Scientist: What surface does this antibody Fv cover on its target, a domain of the cation-independent mannose-6-phosphate receptor?

The target sequence is: LLCGVSDGKQRFDLSALARHSELEQNWEAVDGSQREAEKKHFFINICHRVLQTGQARGCPEDAAVCAVDKNGSKNLGRFISSPTREKGNIQLSYSDGDECGGGQKIITNITLMCKPGDLESAPVLTTSRADGCFYEFEWRTAAACVL

The starting Fv is: VH: QVQLVQSGAEVKKPGASVKVSCKAFGYTFTDYYLHWVRQAPGQGLEWVGWINPNSGGTYYAQKFKGRVTMTRDTSISTAYMELSRLRSDDTAVYYCAREPWYDYGFFDYWGQGTMVTVSS VL: DIQMTQSPSSVSASVGDRVTIACRASQSIRSYLNWYQQRPGKAPQLLIYAASSLQSGVPSRFSGSGSGTDFTLTINSLQPEDFATYYCQQSYRIPYTFGGGTKLEIK

Computed backbone of the complex, before any changes:
Amino acid sequence: LLCGVSDGKQRFDLSALARHSELEQNWEAVDGSQREAEKKHFFINICHRVLQTGQARGCPEDAAVCAVDKNGSKNLGRFISSPTREKGNIQLSYSDGDECGGGQKIITNITLMCKPGDLESAPVLTTSRADGCFYEFEWRTAAACVL
Amino acid sequence: QVQLVQSGAEVKKPGASVKVSCKAFGYTFTDYYLHWVRQAPGQGLEWVGWINPNSGGTYYAQKFKGRVTMTRDTSISTAYMELSRLRSDDTAVYYCAREPWYDYGFFDYWGQGTMVTVSS
Amino acid sequence: DIQMTQSPSSVSASVGDRVTIACRASQSIRSYLNWYQQRPGKAPQLLIYAASSLQSGVPSRFSGSGSGTDFTLTINSLQPEDFATYYCQQSYRIPYTFGGGTKLEIK
Repeated sequence: LLCGVSDGKQRFDLSALARHSELEQNWEAVDGSQREAEKKHFFINICHRVLQTGQARGCPEDAAVCAVDKNGSKNLGRFISSPTREKGNIQLSYSDGDECGGGQKIITNITLMCKPGDLESAPVLTTSRADGCFYEFEWRTAAACVL
Repeated sequence: QVQLVQSGAEVKKPGASVKVSCKAFGYTFTDYYLHWVRQAPGQGLEWVGWINPNSGGTYYAQKFKGRVTMTRDTSISTAYMELSRLRSDDTAVYYCAREPWYDYGFFDYWGQGTMVTVSS
Repeated sequence: DIQMTQSPSSVSASVGDRVTIACRASQSIRSYLNWYQQRPGKAPQLLIYAASSLQSGVPSRFSGSGSGTDFTLTINSLQPEDFATYYCQQSYRIPYTFGGGTKLEIK
């Protein structure tokens, strides 16, 4: 598995976003629900499983994206595919998450868009499909810029 | 008022099993993790594991895996911890304790404790 | 596993004294450190969570400080009811672990 992509002319490397040490922190996003007790919290890593520390301490061992709410922790997809180029952006597709009904397993896509000079931004939830089987995040970051 | 009420003291022989109950009052049972923590006489506190009462999901400390089973019955707001193949060093007070979800992993309410004595 | 080391293991003090109890983690736990008081024959009771946050109903003479690996519980102006055993506990990663305890005794 690679943590980058090349289209023959341009090279991209996402490894600056990877969190490997338990001294580091996962990337986070929140579903903007109205009440604190109803909120869903997302813990995200890039090209690596979520670190099982802090608020993510109960996350499944192999999740690359983990959702935590009052019902527990869920695996929203594993890092089992390399990033790809999609419409001028970079896409990570995390698949083979937890069961979500009808024999389906949860998939999460992260679309990374170049934003020069910004390595401190965060992913933003843009899609949460009603069947609970698909999630999408967008992320503007310098790590998505051409090398 | 939040309260956790545990079953009474048990005396067991080595090799037996014990099942301790913890009944919750005054809150929504399925909204909080329930933990088990034990304390041998004159000793410190030792985490045994947790159960998520909503899903039934469990996590056991490595020392107890294979000998402990945590379950719950949501219809009566009760959690259970069963410990098998008891040894004399399992003699301890066993506490249940509640953890608020998505917080700093603290135990804000504890049961009164259940003394389990394992003697030959 | 994260080891939690408390010191001292016991301390003798008088009513009105200021006492500090230290807790050290074997790796950074950020602020995922909680303090409990246990009176003889009773269940533990939460005093401080998240290193420095005072639990509701706990007297203001109790305070917690620290982050990372080094934490302190401070009791200002000891009262008779404060003679008990104190435990720190980390919740940064599973399994949760406790310090060995500090017994606070009347001098």

Colleague: It covers mostly loops, plus strand residues including His41 and Phe43. Heavy-chain CDR-H3 lies against those two, while CDR-H2 meets target Gly58 and Asn71. Target Arg57 forms a salt bridge with heavy-chain Glu99 and hydrogen bonds with light-chain Tyr96 and the light-chain Ser91 backbone. The light chain also covers target Glu22, Gln25, Thr53 and Gly54. Numbering is sequential along each chain. All structures and binding effects here are computed predictions, not measurements.

Scientist: What happens with heavy-chain Y102N + light-chain I94E?

Colleague: The modelled interface deteriorates sharply. Heavy-chain Tyr102 hydrogen bonds to target His41 and rests against His41, Phe43 and Gln55, while light-chain Ile94 grazes target Arg57. The variant has no reliable placement. Losing the aromatic ring is a plausible cause, but the mutations are not separated. The starting design remains the current lead.

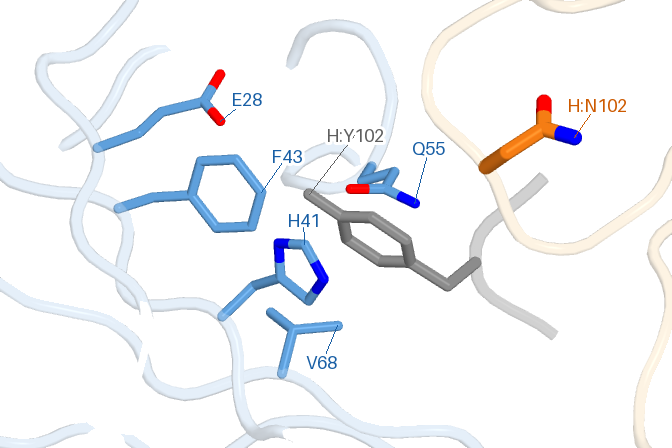
Heavy-chain Y102N is shown with target Glu28, His41, Phe43, Gln55 and Val68, with the old side chain gray, the new one orange and target residues blue. Here and below, any dashes link polar atoms that lie close in one sampled model; the text goes by what most predictions agree on, which may be fewer bonds.

Scientist: And heavy-chain K65Q + D103S + Y104R?

Colleague: That is computed to be strongly unfavorable and is dropped. In CDR-H3, Asp103 hydrogen bonds through its backbone to target Gln55 and Arg57, which Tyr104 only brushes. Framework Lys65 makes no lasting contact. A new arginine near target Arg57 might be repelled, but without a dependable model of the complex, the cause stays open.

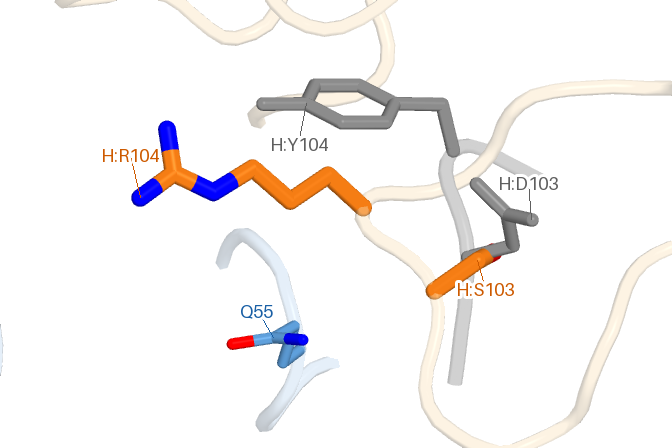
Heavy-chain D103S + Y104R is shown with target Gln55.

Scientist: What about heavy-chain N54D + D103S?

Colleague: The modelled interaction gets much weaker, so the current lead stays. Heavy-chain Asn54 touches and hydrogen bonds to target Asn71, and aspartate would replace its hydrogen-bond donor with a negative charge. The new contacts cannot be trusted, however, and either mutation could be responsible.

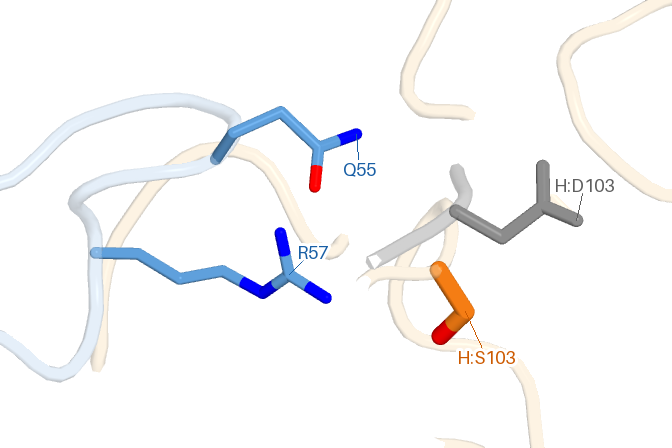
Heavy-chain D103S is shown with target Gln55 and Arg57.

Scientist: How does heavy-chain Y59R + K65Q + D103T fare?

Colleague: The modelled interface improves slightly, and this variant becomes the current lead. In CDR-H2, Tyr59 has no steady contact, whereas Arg59 hydrogen bonds to the backbone of target Gly58 and Cys59. Arginine's reach and donor groups suit backbone carbonyls. Heavy-chain Thr103 keeps the backbone bonds of Asp103, and Gln65 stays off the target. The arginine may explain the gain, though it is not tested alone.

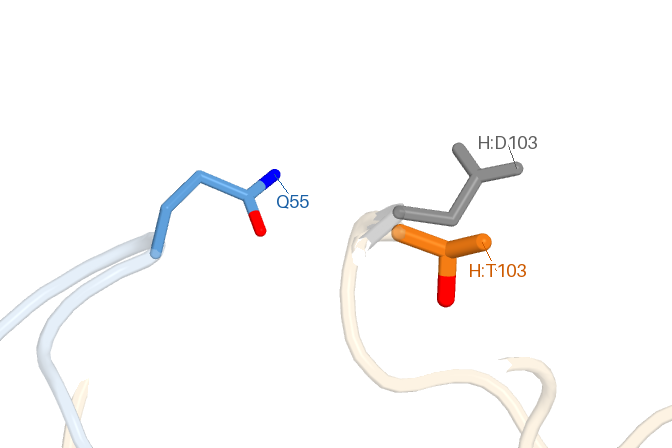
Heavy-chain D103T is shown with target Gln55.

Scientist: What does light-chain S28W do?

Colleague: It is computed to be about neutral and is not kept. In CDR-L1, Ser28 just reaches target Leu23, while tryptophan lies against both Glu22 and Leu23. However, target Glu22 loses its hydrogen bond to light-chain Gln27 and its salt bridge to light-chain Arg93. The added packing seems to be offset by lost polar contacts.

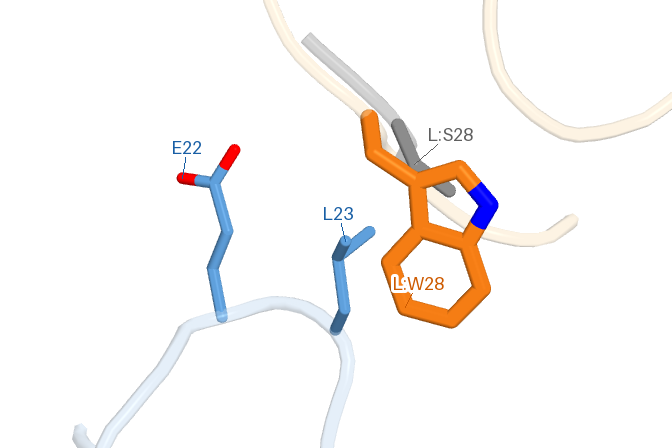
Light-chain S28W is shown with target Glu22 and Leu23.

Scientist: And heavy-chain T103S?

Colleague: The modelled interaction gets stronger, making this the current lead. Both residues bond through their backbone to target Gln55 and Arg57, so the local contacts do not explain it. Elsewhere, heavy-chain Asn52 and Asn54 shift their hydrogen bonds from target Asn71 to the Lys70 backbone, and heavy-chain Ser55 gains one to the Asn71 backbone. Removing a methyl group may let the loops settle differently. The earlier setbacks involving D103S may therefore reflect the accompanying mutations or the different background.

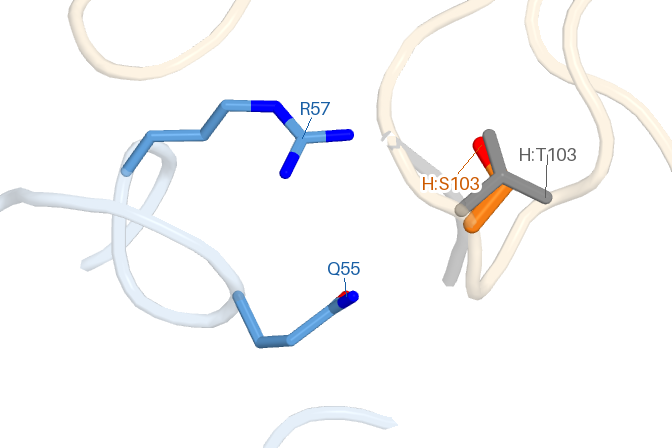
Heavy-chain T103S is shown with target Gln55 and Arg57.

Scientist: What comes of light-chain Y92W?

Colleague: Predicted binding hardly changes, so tyrosine stays. Either ring at this CDR-L3 position covers target Thr53 and Gly54, with a backbone bond to Gly54. Tryptophan loses the hydrogen bond to the target Glu22 backbone, and light-chain Arg30 switches its bond from target Gln25 to the Glu24 backbone. The larger ring appears to fit without adding anything.

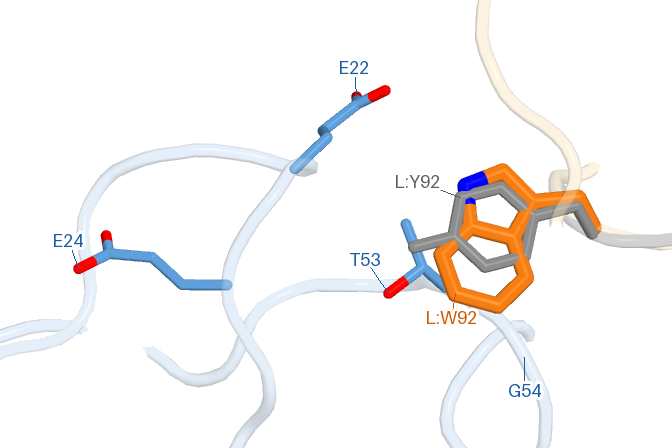
Light-chain Y92W is shown with target Glu22, Glu24, Thr53 and Gly54.

Scientist: What about heavy-chain S55K + light-chain Y92W?

Colleague: The pair is computed to be roughly neutral, and the current lead stands. In CDR-H2, Ser55 hydrogen bonds to the target Asn71 backbone, whereas lysine leans against that residue. The light-chain tryptophan again keeps the ring packing and loses the bond to target Glu22. These exchanges apparently cost little.

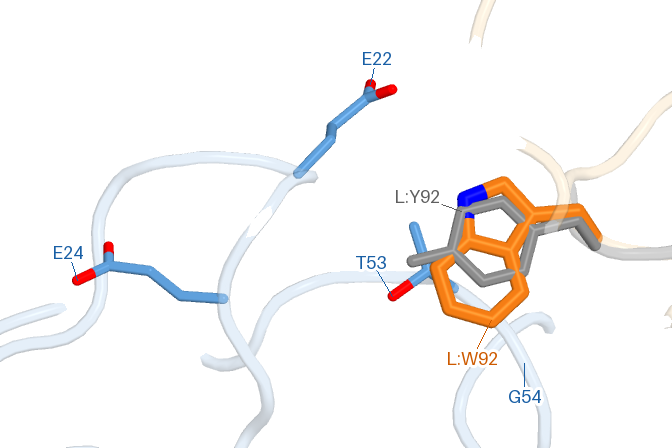
Light-chain Y92W appears beside target Glu22, Glu24, Thr53 and Gly54.

Scientist: How does heavy-chain Y102H fare?

Colleague: The modelled interface deteriorates greatly, and tyrosine is retained. Histidine still touches target His41 and Gln55 and hydrogen bonds to both, but it loses tyrosine's contacts with Phe43 and Val68. Target Lys70 also loses its salt bridge to heavy-chain Asp31 and its backbone bonds to heavy-chain Asn52 and Asn54. This single mutation suggests that a smaller, more polar ring cannot cover the hydrophobic patch, and that extra hydrogen bonding does not compensate.

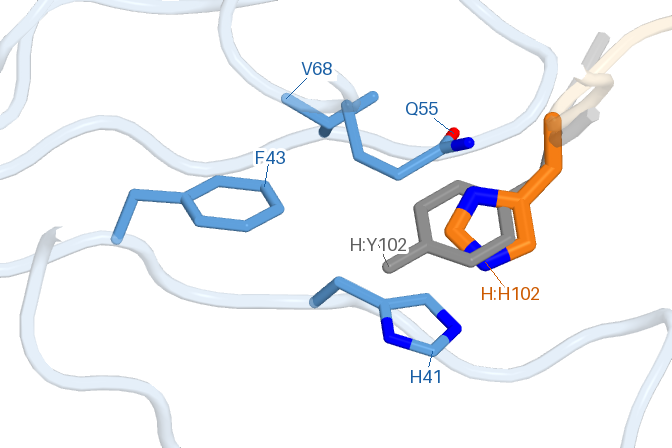
Heavy-chain Y102H is shown with target His41, Phe43, Gln55 and Val68.

Scientist: And heavy-chain W101S + Y102S?

Colleague: This variant is computed to be highly unfavorable and is set aside. Heavy-chain Trp101 spans target His41, Val68, Asp69 and Lys70, next to the patch under heavy-chain Tyr102. With serines, no convincing bound arrangement emerges. Removing both rings probably strips away central packing, although the tryptophan's own share is unknown.

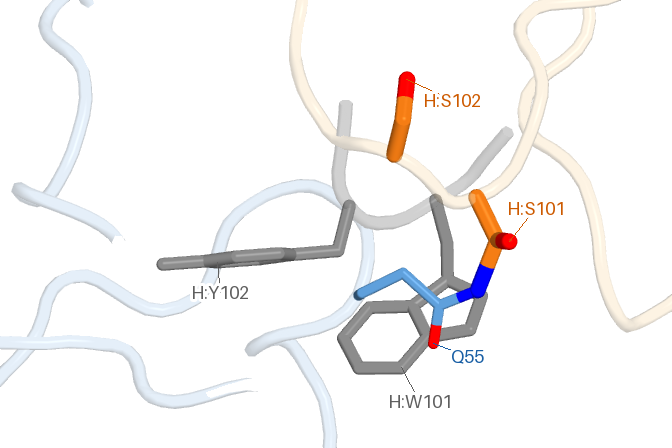
Heavy-chain W101S + Y102S is shown with target Gln55, with the old binder overlaid on the new pose.

Scientist: What does heavy-chain S55K do alone?

Colleague: The modelled interaction is about as strong as before, so the current lead holds. Serine's hydrogen bond to the target Asn71 backbone gives way to lysine packing on Asn71. Heavy-chain Asn54 gains contact with target Lys70, while light-chain Arg30 loses its bond to target Gln25. The trade looks even.

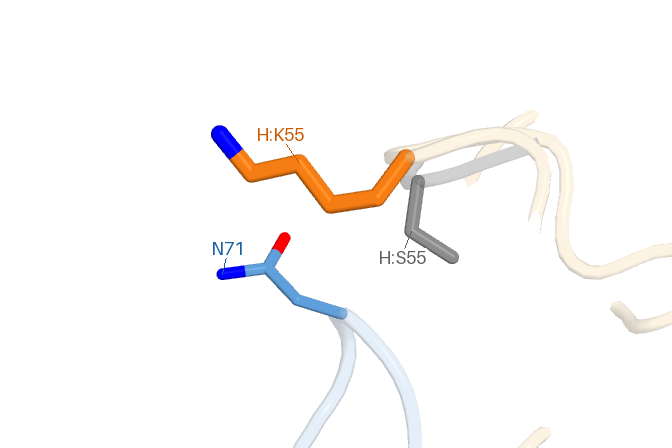
Heavy-chain S55K is shown with target Asn71.

Scientist: What about heavy-chain S55K + light-chain R24Q + R93K?

Colleague: Together they are computed to be slightly favorable, and all three enter the current lead. Heavy-chain Lys55 again trades a hydrogen bond for packing against target Asn71. Light-chain position 24, in CDR-L1, has no stable contact before or after. In CDR-L3, Lys93 preserves arginine's salt bridge to target Glu22 and its packing against Glu22 and Thr53, as suits a similarly long, positive side chain. These contacts leave the small gain unexplained.

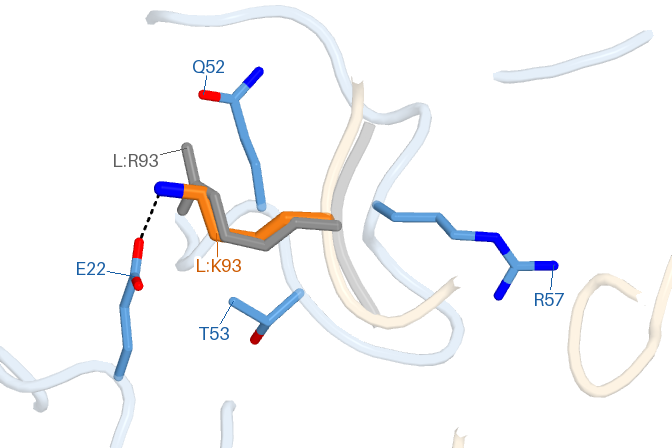
Light-chain R93K is shown with target Glu22, Gln52, Thr53 and Arg57.

Scientist: What happens with heavy-chain T30E + D31Q?

Colleague: The modelled interaction gets far weaker, and neither mutation is kept. In CDR-H1, Asp31 sits against target Lys70 in a salt bridge, while Thr30 only skims that lysine. The variant cannot be placed with confidence. Neutral glutamine cannot form the salt bridge, and a neighboring glutamate may be poorly positioned to replace it, but their effects are not separated.

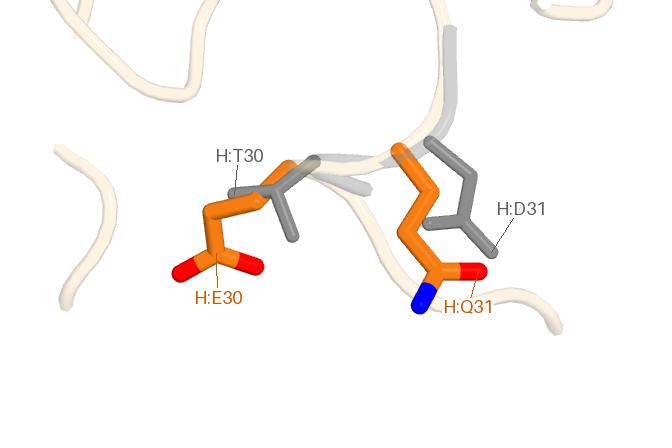
Heavy-chain T30E + D31Q is shown with the old binder overlaid on the new pose.

Scientist: And heavy-chain K55S?

Colleague: The reversal leaves predicted binding essentially unchanged, so lysine stays. Serine regains the bond to the target Asn71 backbone in place of lysine's packing, and heavy-chain Asn54 stops packing against target Lys70. This suggests that the earlier small gain comes from one or both light-chain mutations.

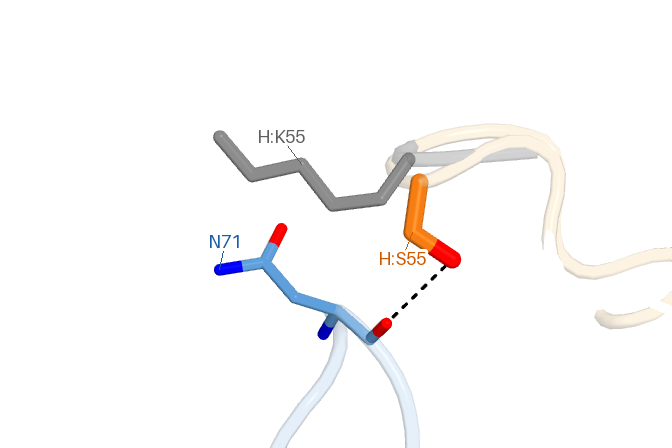
Heavy-chain K55S is shown with target Asn71.

Scientist: Which design comes out best overall?

Colleague: It carries heavy-chain S55K + Y59R + K65Q + D103S and light-chain R24Q + R93K. Its modelled interface improves greatly over the start and is predicted with confidence.

Its sequence is: VH: QVQLVQSGAEVKKPGASVKVSCKAFGYTFTDYYLHWVRQAPGQGLEWVGWINPNKGGTRYAQKFQGRVTMTRDTSISTAYMELSRLRSDDTAVYYCAREPWYSYGFFDYWGQGTMVTVSS VL: DIQMTQSPSSVSASVGDRVTIACQASQSIRSYLNWYQQRPGKAPQLLIYAASSLQSGVPSRFSGSGSGTDFTLTINSLQPEDFATYYCQQSYKIPYTFGGGTKLEIK

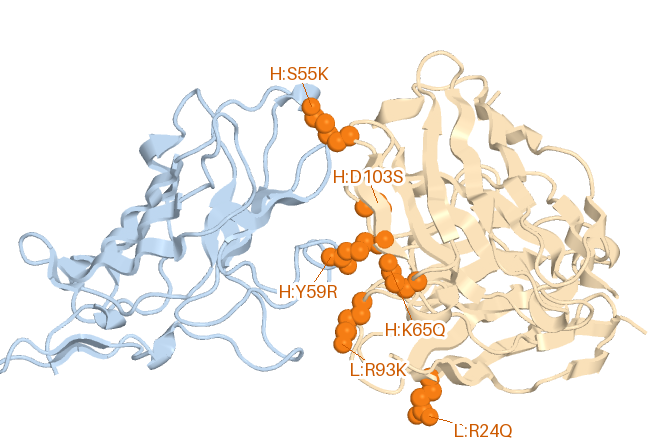
The whole final complex is shown with the target pale blue, the binder pale orange and the side chains that differ from the start as orange spheres.

Scientist: What does this target want from a binder?

Colleague: The predictions favor large aromatics at heavy-chain positions 101 and 102, over target His41, Phe43 and Val68, with the clearest evidence for Tyr102. Heavy-chain position 103 bonds through its backbone, and serine is preferred there to threonine.

Around that center, the favored models pair opposite charges: heavy-chain Asp31 with target Lys70, heavy-chain Glu99 with target Arg57, and light-chain Lys93 or Arg93 with target Glu22. Heavy-chain Asn52, Asn54 and Arg59 offer hydrogen-bond donors to the target's loop backbones. Heavy-chain position 55 accepts serine or lysine, and light-chain position 92 accepts tyrosine or tryptophan.

The predictions argue against shrinking heavy-chain Tyr102 and give no reward for bulk that displaces the partners of target Glu22. More tentatively, since these mutations come only in combinations, they favor keeping the acid at heavy-chain position 31 and avoiding aspartate at heavy-chain 54 or arginine at heavy-chain 104.